# Nanobody substitutions against a Spirosoma DUF4404 family protein

Target, the DUF4404 family protein: MNPDDQTLEEHKQQMLVFRQTMKEQHGEEFDTLLNSYKETLQTILDQMPGMAAVELADQMVDQLDADTTLDEDERELWKGLIVIAALEMDKLIDLL

Starting nanobody (the binder), numbered sequentially rather than by an antibody scheme: EVQLVESGGGLVQAGGSLRLSCVASGITSEFYNMAWYRQPPGNERDWVATIPPHVQVYADSVKGRFTVSRDNAKNTLYLQMNSLEPEDTATYYCWDFDNDIWGQGTLVTVSS

Computed backbone of the complex, before any changes:
Amino acid sequence: MNPDDQTLEEHKQQMLVFRQTMKEQHGEEFDTLLNSYKETLQTILDQMPGMAAVELADQMVDQLDADTTLDEDERELWKGLIVIAALEMDKLIDLL
Amino acid sequence: EVQLVESGGGLVQAGGSLRLSCVASGITSEFYNMAWYRQPPGNERDWVATIPPHVQVYADSVKGRFTVSRDNAKNTLYLQMNSLEPEDTATYYCWDFDNDIWGQGTLVTVSS
Repeated sequence: MNPDDQTLEEHKQQMLVFRQTMKEQHGEEFDTLLNSYKETLQTILDQMPGMAAVELADQMVDQLDADTTLDEDERELWKGLIVIAALEMDKLIDLL
Repeated sequence: EVQLVESGGGLVQAGGSLRLSCVASGITSEFYNMAWYRQPPGNERDWVATIPPHVQVYADSVKGRFTVSRDNAKNTLYLQMNSLEPEDTATYYCWDFDNDIWGQGTLVTVSS
């Protein structure tokens, strides 16, 4: 049983669909948010030599999961944004 | 144009608390990338904390003692400093990443 190859491809497709959905709903505002988050991650990573963007993103996602003031839609938006930014910065996915 | 004004600095005894404010004026985006830095006397500016929306990241030296927050209705970034130590003595600055603008700073002196 090798679900890992199929699951990894499904996760990549989910992230691409998420990005496209957010682009359709928010337009250029989403791209601006994504770029701003990349800059934020970069300025923090400059202070933490040797840390990958996805490691920082995991810590930030943990904070979003703990935040009881966010509804589920908001939480998924911010988590998705952070994860996409980190994956692009670490060159783990290519986006259009 | 964006301008930043820090306030709330002063003299405080070790173990005490102080709350700094950074008020932003001008046109800002909904995505508000701000940070706190500090410059100890005779030294370079050191990173303290970064506050993107809904998330806060801190330098190791201040974790557990300092808390950043924002009030978007007032365009204000806060730094709550607890359990202050003499090593926290510095001029504290807020920085707007998106516009590359610094405030003038507010001096915090922690006496032993």

All structures and binding outcomes here are computed predictions, not measurements.

## V55L and V57W

Q: What do the CDR2 substitutions V55L and V57W do to the starting design?

A: The variant ranks far worse. Binder V55 originally rests against target M60 and L64, and binder V57 against target I44 and L56. The variant cannot be placed reliably. Both replacements stay hydrophobic but add bulk, so crowding is a possible cause.

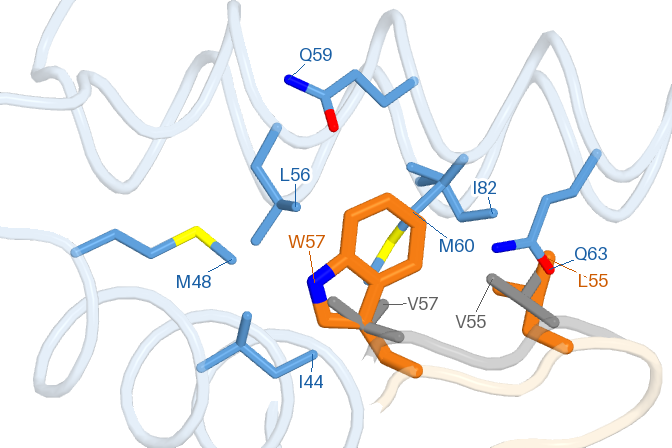
V55L and V57W near target I44, L56 and M60, with old side chains gray, new ones orange and target residues blue. The close-ups each come from a single predicted structure, whose polar contacts are dashed; a bond that most other predictions lack is treated as absent in the text.

## H54R and V55L

Q: How does V55L fare alongside H54R?

A: Predicted binding is greatly impaired, with no dependable binding geometry. In the starting design, CDR2's H54 sits among target L64, L70 and W78 and hydrogen-bonds to the tryptophan. A long, charged arginine may suit that greasy patch poorly, though the recurring V55L is equally suspect.

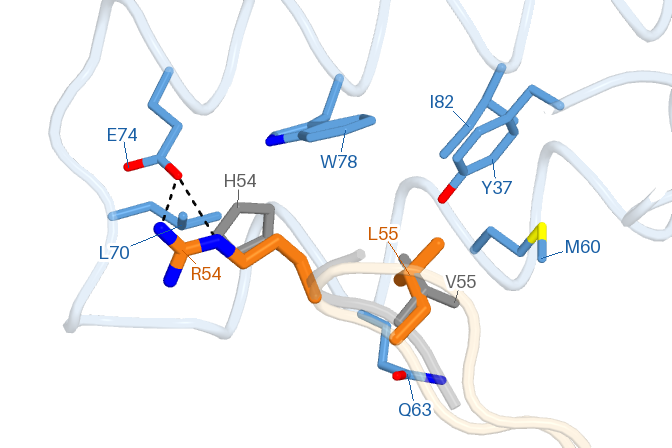
H54R and V55L near target M60, L70 and W78.

## T50W and V57A

Q: What if CDR2 takes T50W and V57A?

A: The ranking is about the same, so the starting design remains the current lead. Binder T50 touches target I44, whereas W50 also reaches Y37, T40, L41 and M60. Binder position 57 trades target I44 and L56 for M60. The nanobody shifts and loses contacts through its W47, P52 and P53, which may offset the tryptophan's wider reach.

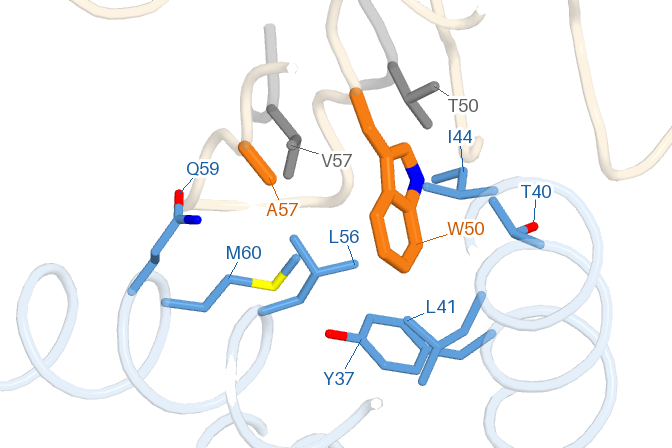
T50W and V57A near target Y37, I44 and M60.

## F31S and Q56Y

Q: What follows from F31S in CDR1 with Q56Y in CDR2?

A: Predicted binding is essentially unchanged, and neither is kept. Serine gives up the phenylalanine's contacts with target L33 and W78, but binder Y32 picks up L33, perhaps compensating. Binder position 56 still hydrogen-bonds to target Q63, since that bond uses the backbone.

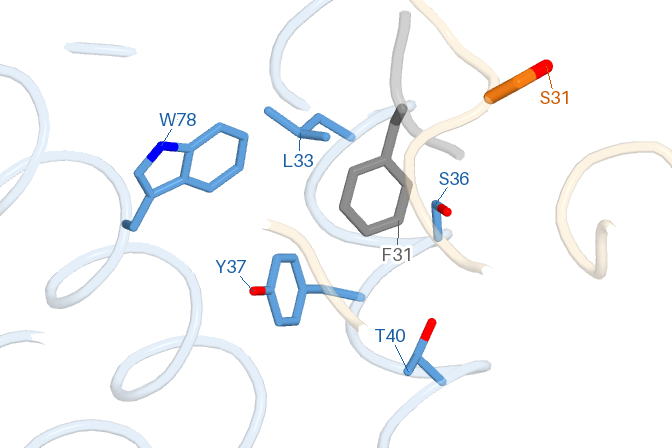
F31S near target L33 and W78.

## T50V and P52R

Q: How do T50V and P52R affect CDR2?

A: Together they rank far worse, leaving the binder's placement uncertain. In the current lead, T50 meets target I44 and P52 nestles against target Y37, T40 and M60. Valine is close to threonine in size, so a large, charged arginine on this mostly nonpolar surface seems the likelier problem.

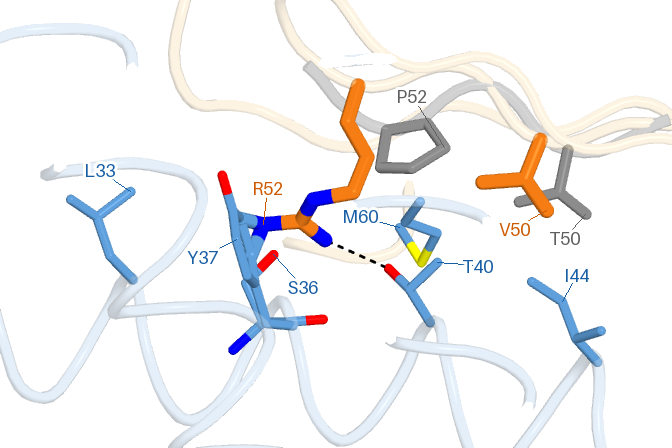
T50V and P52R near target Y37, T40, I44 and M60.

## T50Y and H54F

Q: What comes of the aromatic substitutions T50Y and H54F?

A: The variant ranks about level and is not adopted. Binder F54 keeps histidine's contacts with target L64, L70 and W78 without the hydrogen bond, suggesting that a ring may suffice. Binder Y50 extends from target I44 to T43 and Q47, while binder W47, P52 and F97 give up some packing.

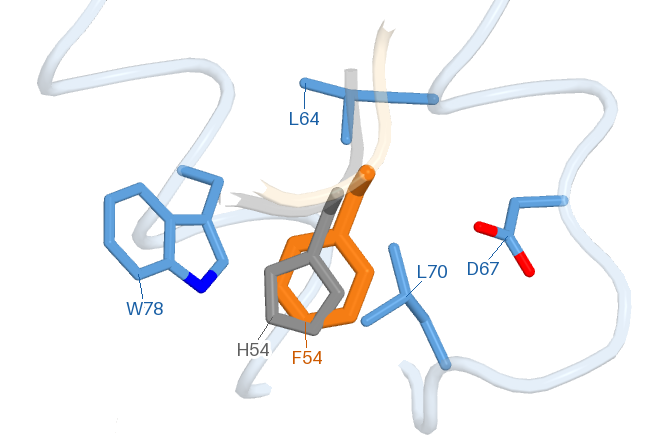
H54F near target L64, L70 and W78.

## F31S and N33H

Q: What happens when F31S is paired with N33H in CDR1?

A: The pair ranks better and becomes the current lead. Binder N33 hydrogen-bonds to target T40; H33 instead bonds to S36 and lies against S36, Y37 and T40. A polar ring plausibly suits these hydroxyl-bearing residues. Binder S31 again makes no lasting contact, and binder Y32 takes over target L33 and W78. Histidine is the likelier contributor, though it is not tested alone.

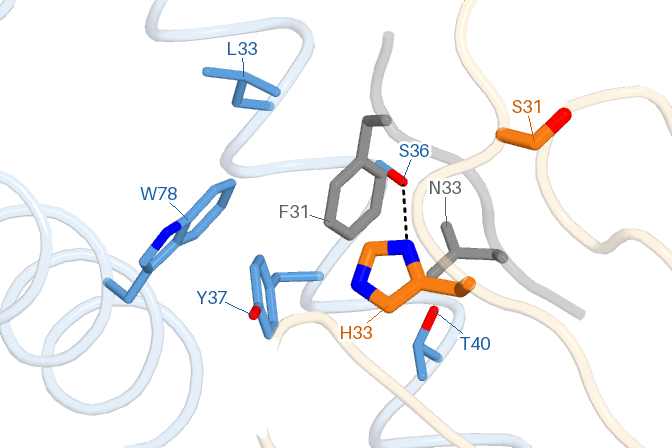
F31S and N33H near target L33, S36, Y37 and T40.

## H33V and V57Y

Q: How does the current lead respond to H33V and V57Y?

A: Binding is predicted to be far weaker, and no trustworthy complex emerges. Valine cannot reproduce histidine's hydrogen bond to target S36, while tyrosine may crowd the spot where binder V57 meets target I44 and L56. Either could be responsible.

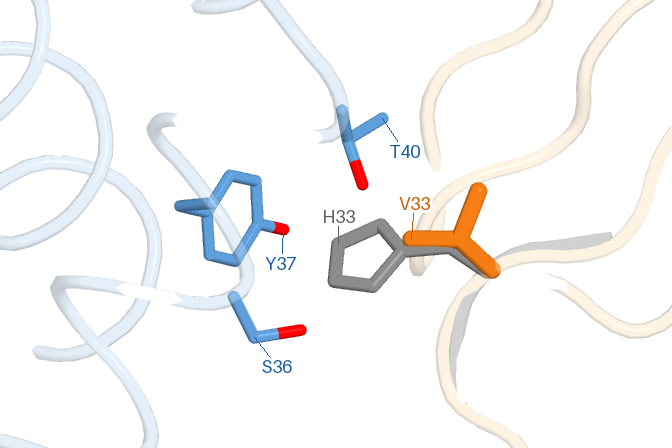
H33V near target S36, Y37 and T40, with the variant laid onto the earlier design's pose.

## Y32E and Y58S

Q: What is the effect of Y32E in CDR1 and Y58S in CDR2?

A: This variant ranks far worse and has no reliable position on the target. Binder Y32 covers target L33 and W78, hydrophobic partners that probably disfavor glutamate's charge. Binder Y58 only grazes target M48, although it could also support its own loop.

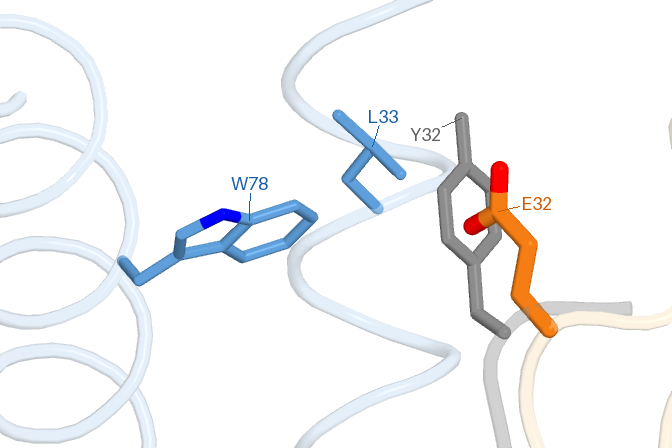
Y32E near target L33 and W78, with the variant laid onto the earlier design's pose.

## Y32T and V55I

Q: What about Y32T combined with V55I?

A: These greatly impair predicted binding, leaving the arrangement unresolved. Threonine removes the ring lying against target L33 and W78, and isoleucine adds a carbon where binder V55 meets target M60 and L64. Lost packing, crowding or both may be involved.

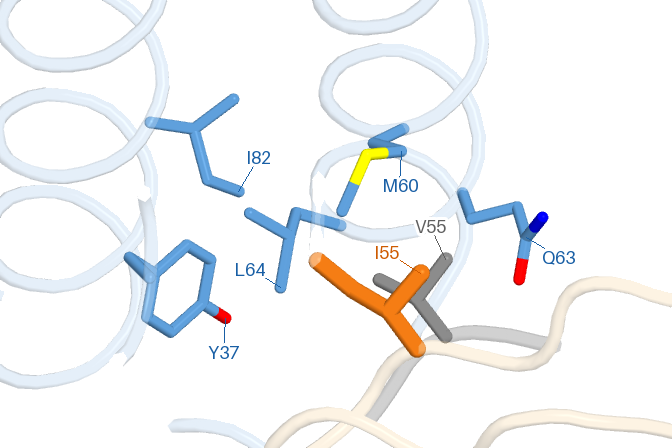
V55I near target M60, Q63 and L64.

## Y32F and H33Y

Q: How do the CDR1 ring exchanges Y32F and H33Y rank?

A: Far worse, with no convincing placement. Phenylalanine should still suit target L33 and W78, so suspicion falls more on binder Y33, which may be too long for histidine's place beside target S36, Y37 and T40.

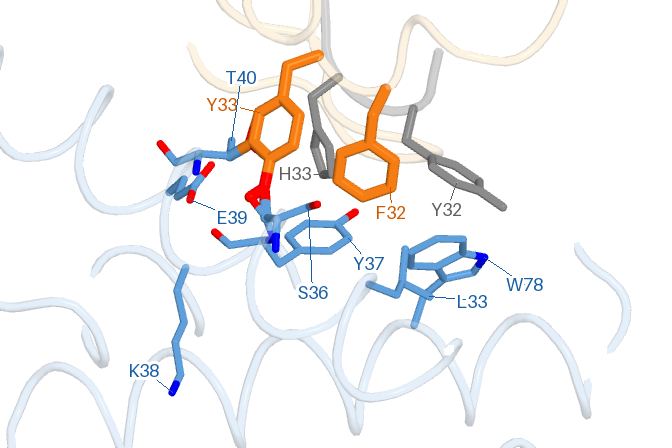
Y32F and H33Y near target L33, S36, Y37 and T40.

## S31Y and P52I

Q: What do S31Y in CDR1 and P52I in CDR2 bring?

A: They are predicted to improve binding, and both enter the current lead. Unlike serine, binder Y31 reaches target L33, while binder Y32 lets go of the target. Binder I52 keeps proline's contact with target Y37 but not M60. Elsewhere, binder H54 gains a hydrogen bond to target D67, and binder W95 meets target T43. The benefit may come from this broader resettling.

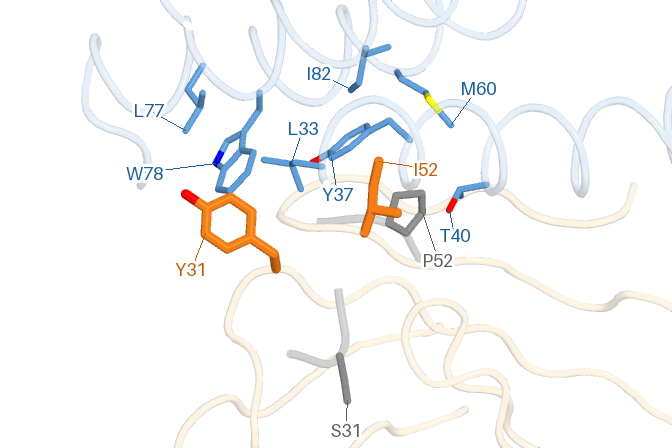
S31Y and P52I near target L33, Y37 and M60.

## Y31I and V55L

Q: Where do Y31I and V55L leave the design?

A: It ranks far worse, without a credible binding mode. Isoleucine replaces the ring touching target L33, though even serine is tolerated there in earlier variants. Every variant enlarging binder V55 fares badly, suggesting a tight fit against target M60 and L64, although each carries another substitution.

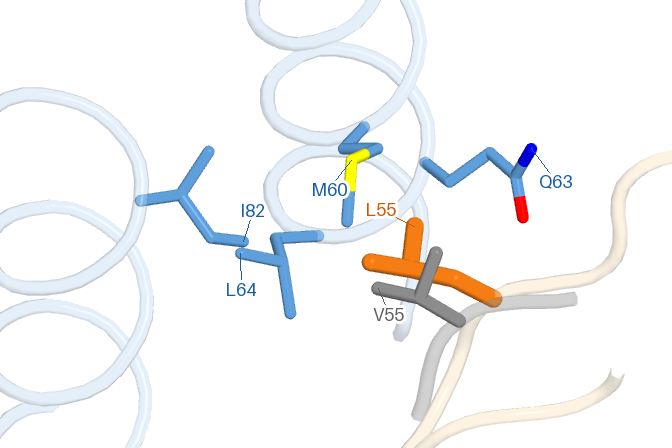
V55L near target M60 and L64.

## H33S and P53L

Q: What results from H33S in CDR1 and P53L in CDR2?

A: The result ranks far worse. Binder S33 keeps a hydrogen bond to target T40 but loses histidine's contacts with S36 and Y37. Binder L53 spreads beyond proline's partner, target W78, to Y37, L81 and I82. That extra packing may be outweighed by the lost ring, a looser loop, or repulsion as binder E30 approaches target E74.

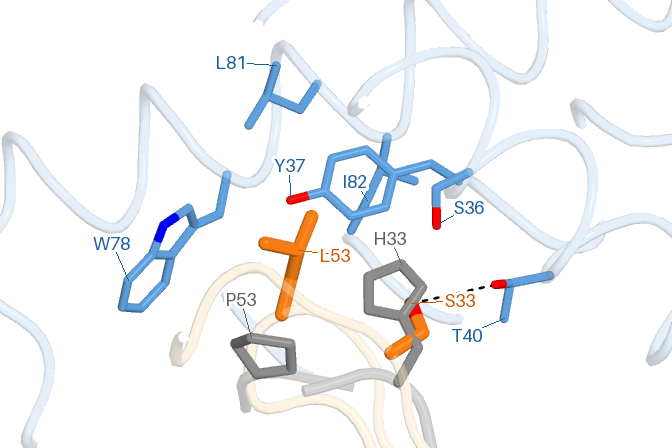
H33S and P53L near target T40, W78, L81 and I82.

## Y32A and F97Q

Q: How does the design fare with Y32A in CDR1 and F97Q in CDR3?

A: It ranks far better and becomes the current lead. Binder F97 simply leans on target T40 and T43. Q97 hydrogen-bonds to target T40 and to both the side chain and backbone of S36, and lies against E39 and T40. Its amide appears well matched to this polar helix face, even though binder H33 and D98 lose their bonds to S36. Binder position 32 has no lasting contact before or after, so glutamine probably matters more, but alanine could help indirectly.

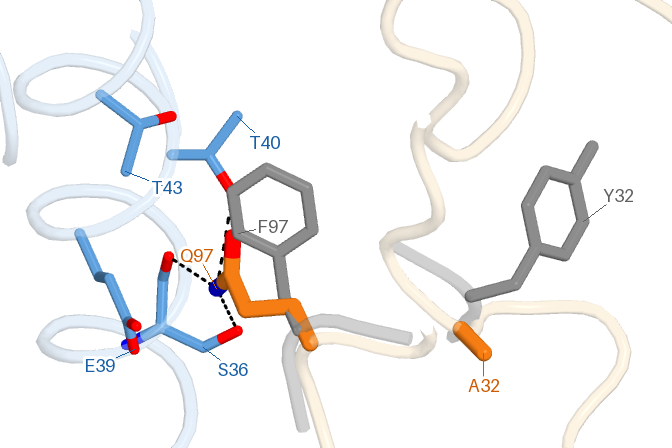
Y32A and F97Q, with target S36, E39, T40 and T43.

## I52T and Y58V

Q: What do I52T and Y58V do in CDR2?

A: They impair predicted binding. Binder T52 still touches target Y37, and position 58 loses only a glancing contact with target M48. However, binder V57 leaves target I44 and M60, and binder Q97 loses a bond to target S36. The smaller side chains may seat the loop less well.

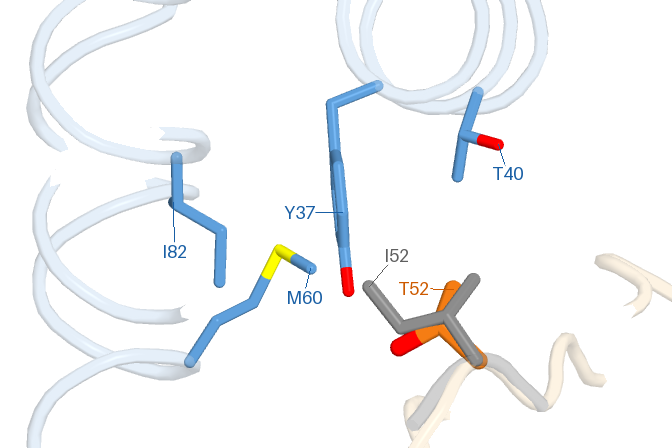
I52T near target Y37, T40 and M60.

## H54G and Q97V

Q: What happens with H54G in CDR2 and Q97V in CDR3?

A: The variant ranks far worse. Glycine abandons target L64, L70, W78 and the bond to D67, merely brushing Q63. Valine cannot make glutamine's side-chain hydrogen bonds and only skims target S36. Both sites lose their main contacts, so their shares of the loss cannot be separated.

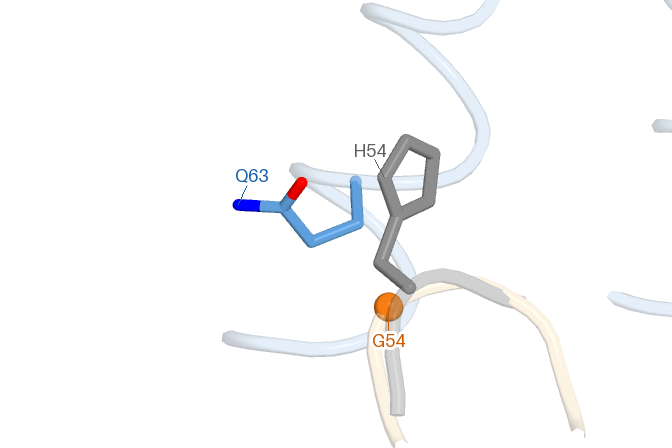
H54G near target Q63, with the old binder laid onto the new pose.

## P53Q and D98N

Q: How do P53Q in CDR2 and D98N in CDR3 compare with the current lead?

A: They rank worse, and neither is kept. Binder Q53 retains proline's contact with target W78 and adds a hydrogen bond to target Y37. Binder position 98 stays at the fringe of target S36. Its neighbor Q97, however, loses target S36 and E39, which may cost more than the new bond supplies.

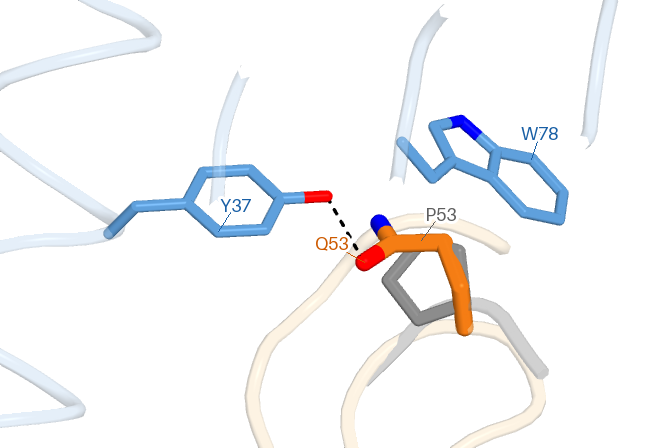
P53Q near target Y37 and W78.

## What the target wants

The best design carries F31Y, Y32A, N33H, P52I and F97Q. It ranks far better than the start, and its interface is predicted with confidence.

Final sequence: EVQLVESGGGLVQAGGSLRLSCVASGITSEYAHMAWYRQPPGNERDWVATIIPHVQVYADSVKGRFTVSRDNAKNTLYLQMNSLEPEDTATYYCWDQDNDIWGQGTLVTVSS

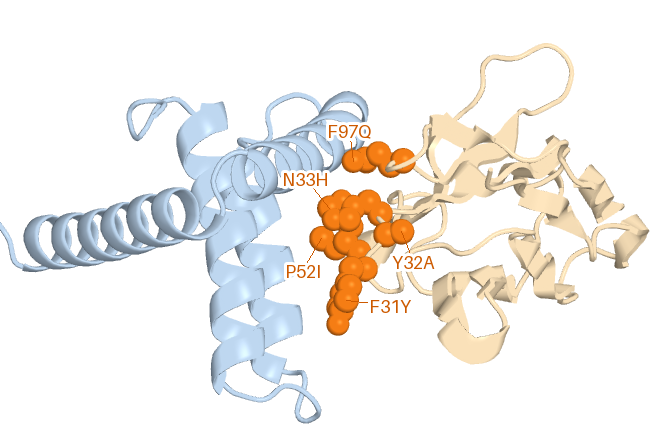
The final complex, with the target pale blue, the binder pale orange and side chains that differ from the start as orange spheres.

On the polar helix face around target S36, E39 and T40, the predictions favor hydrogen-bonding side chains: binder Q97, with H33 bonding to T40 and resting against target Y37.

On the hydrophobic surface, they favor compact side chains: binder V55 against target M60 and L64, V57 against I44 and M60, I52 against Y37, and P53 against W78. Binder position 54 appears to want a ring among target L64, L70 and W78, where histidine also bonds to D67. Binder Y31 adds contact with target W78, framework W47 covers target I44, Q47 and M48, and W95 meets target T43. Binder positions 50 and 56 seem more permissive.

The predictions disfavor enlarging binder V55 or V57, placing arginine at 52 or 54, replacing H33 or P53, and disturbing Q97's hydrogen bonds. Because all substitutions come in pairs, these single-position preferences remain inferences.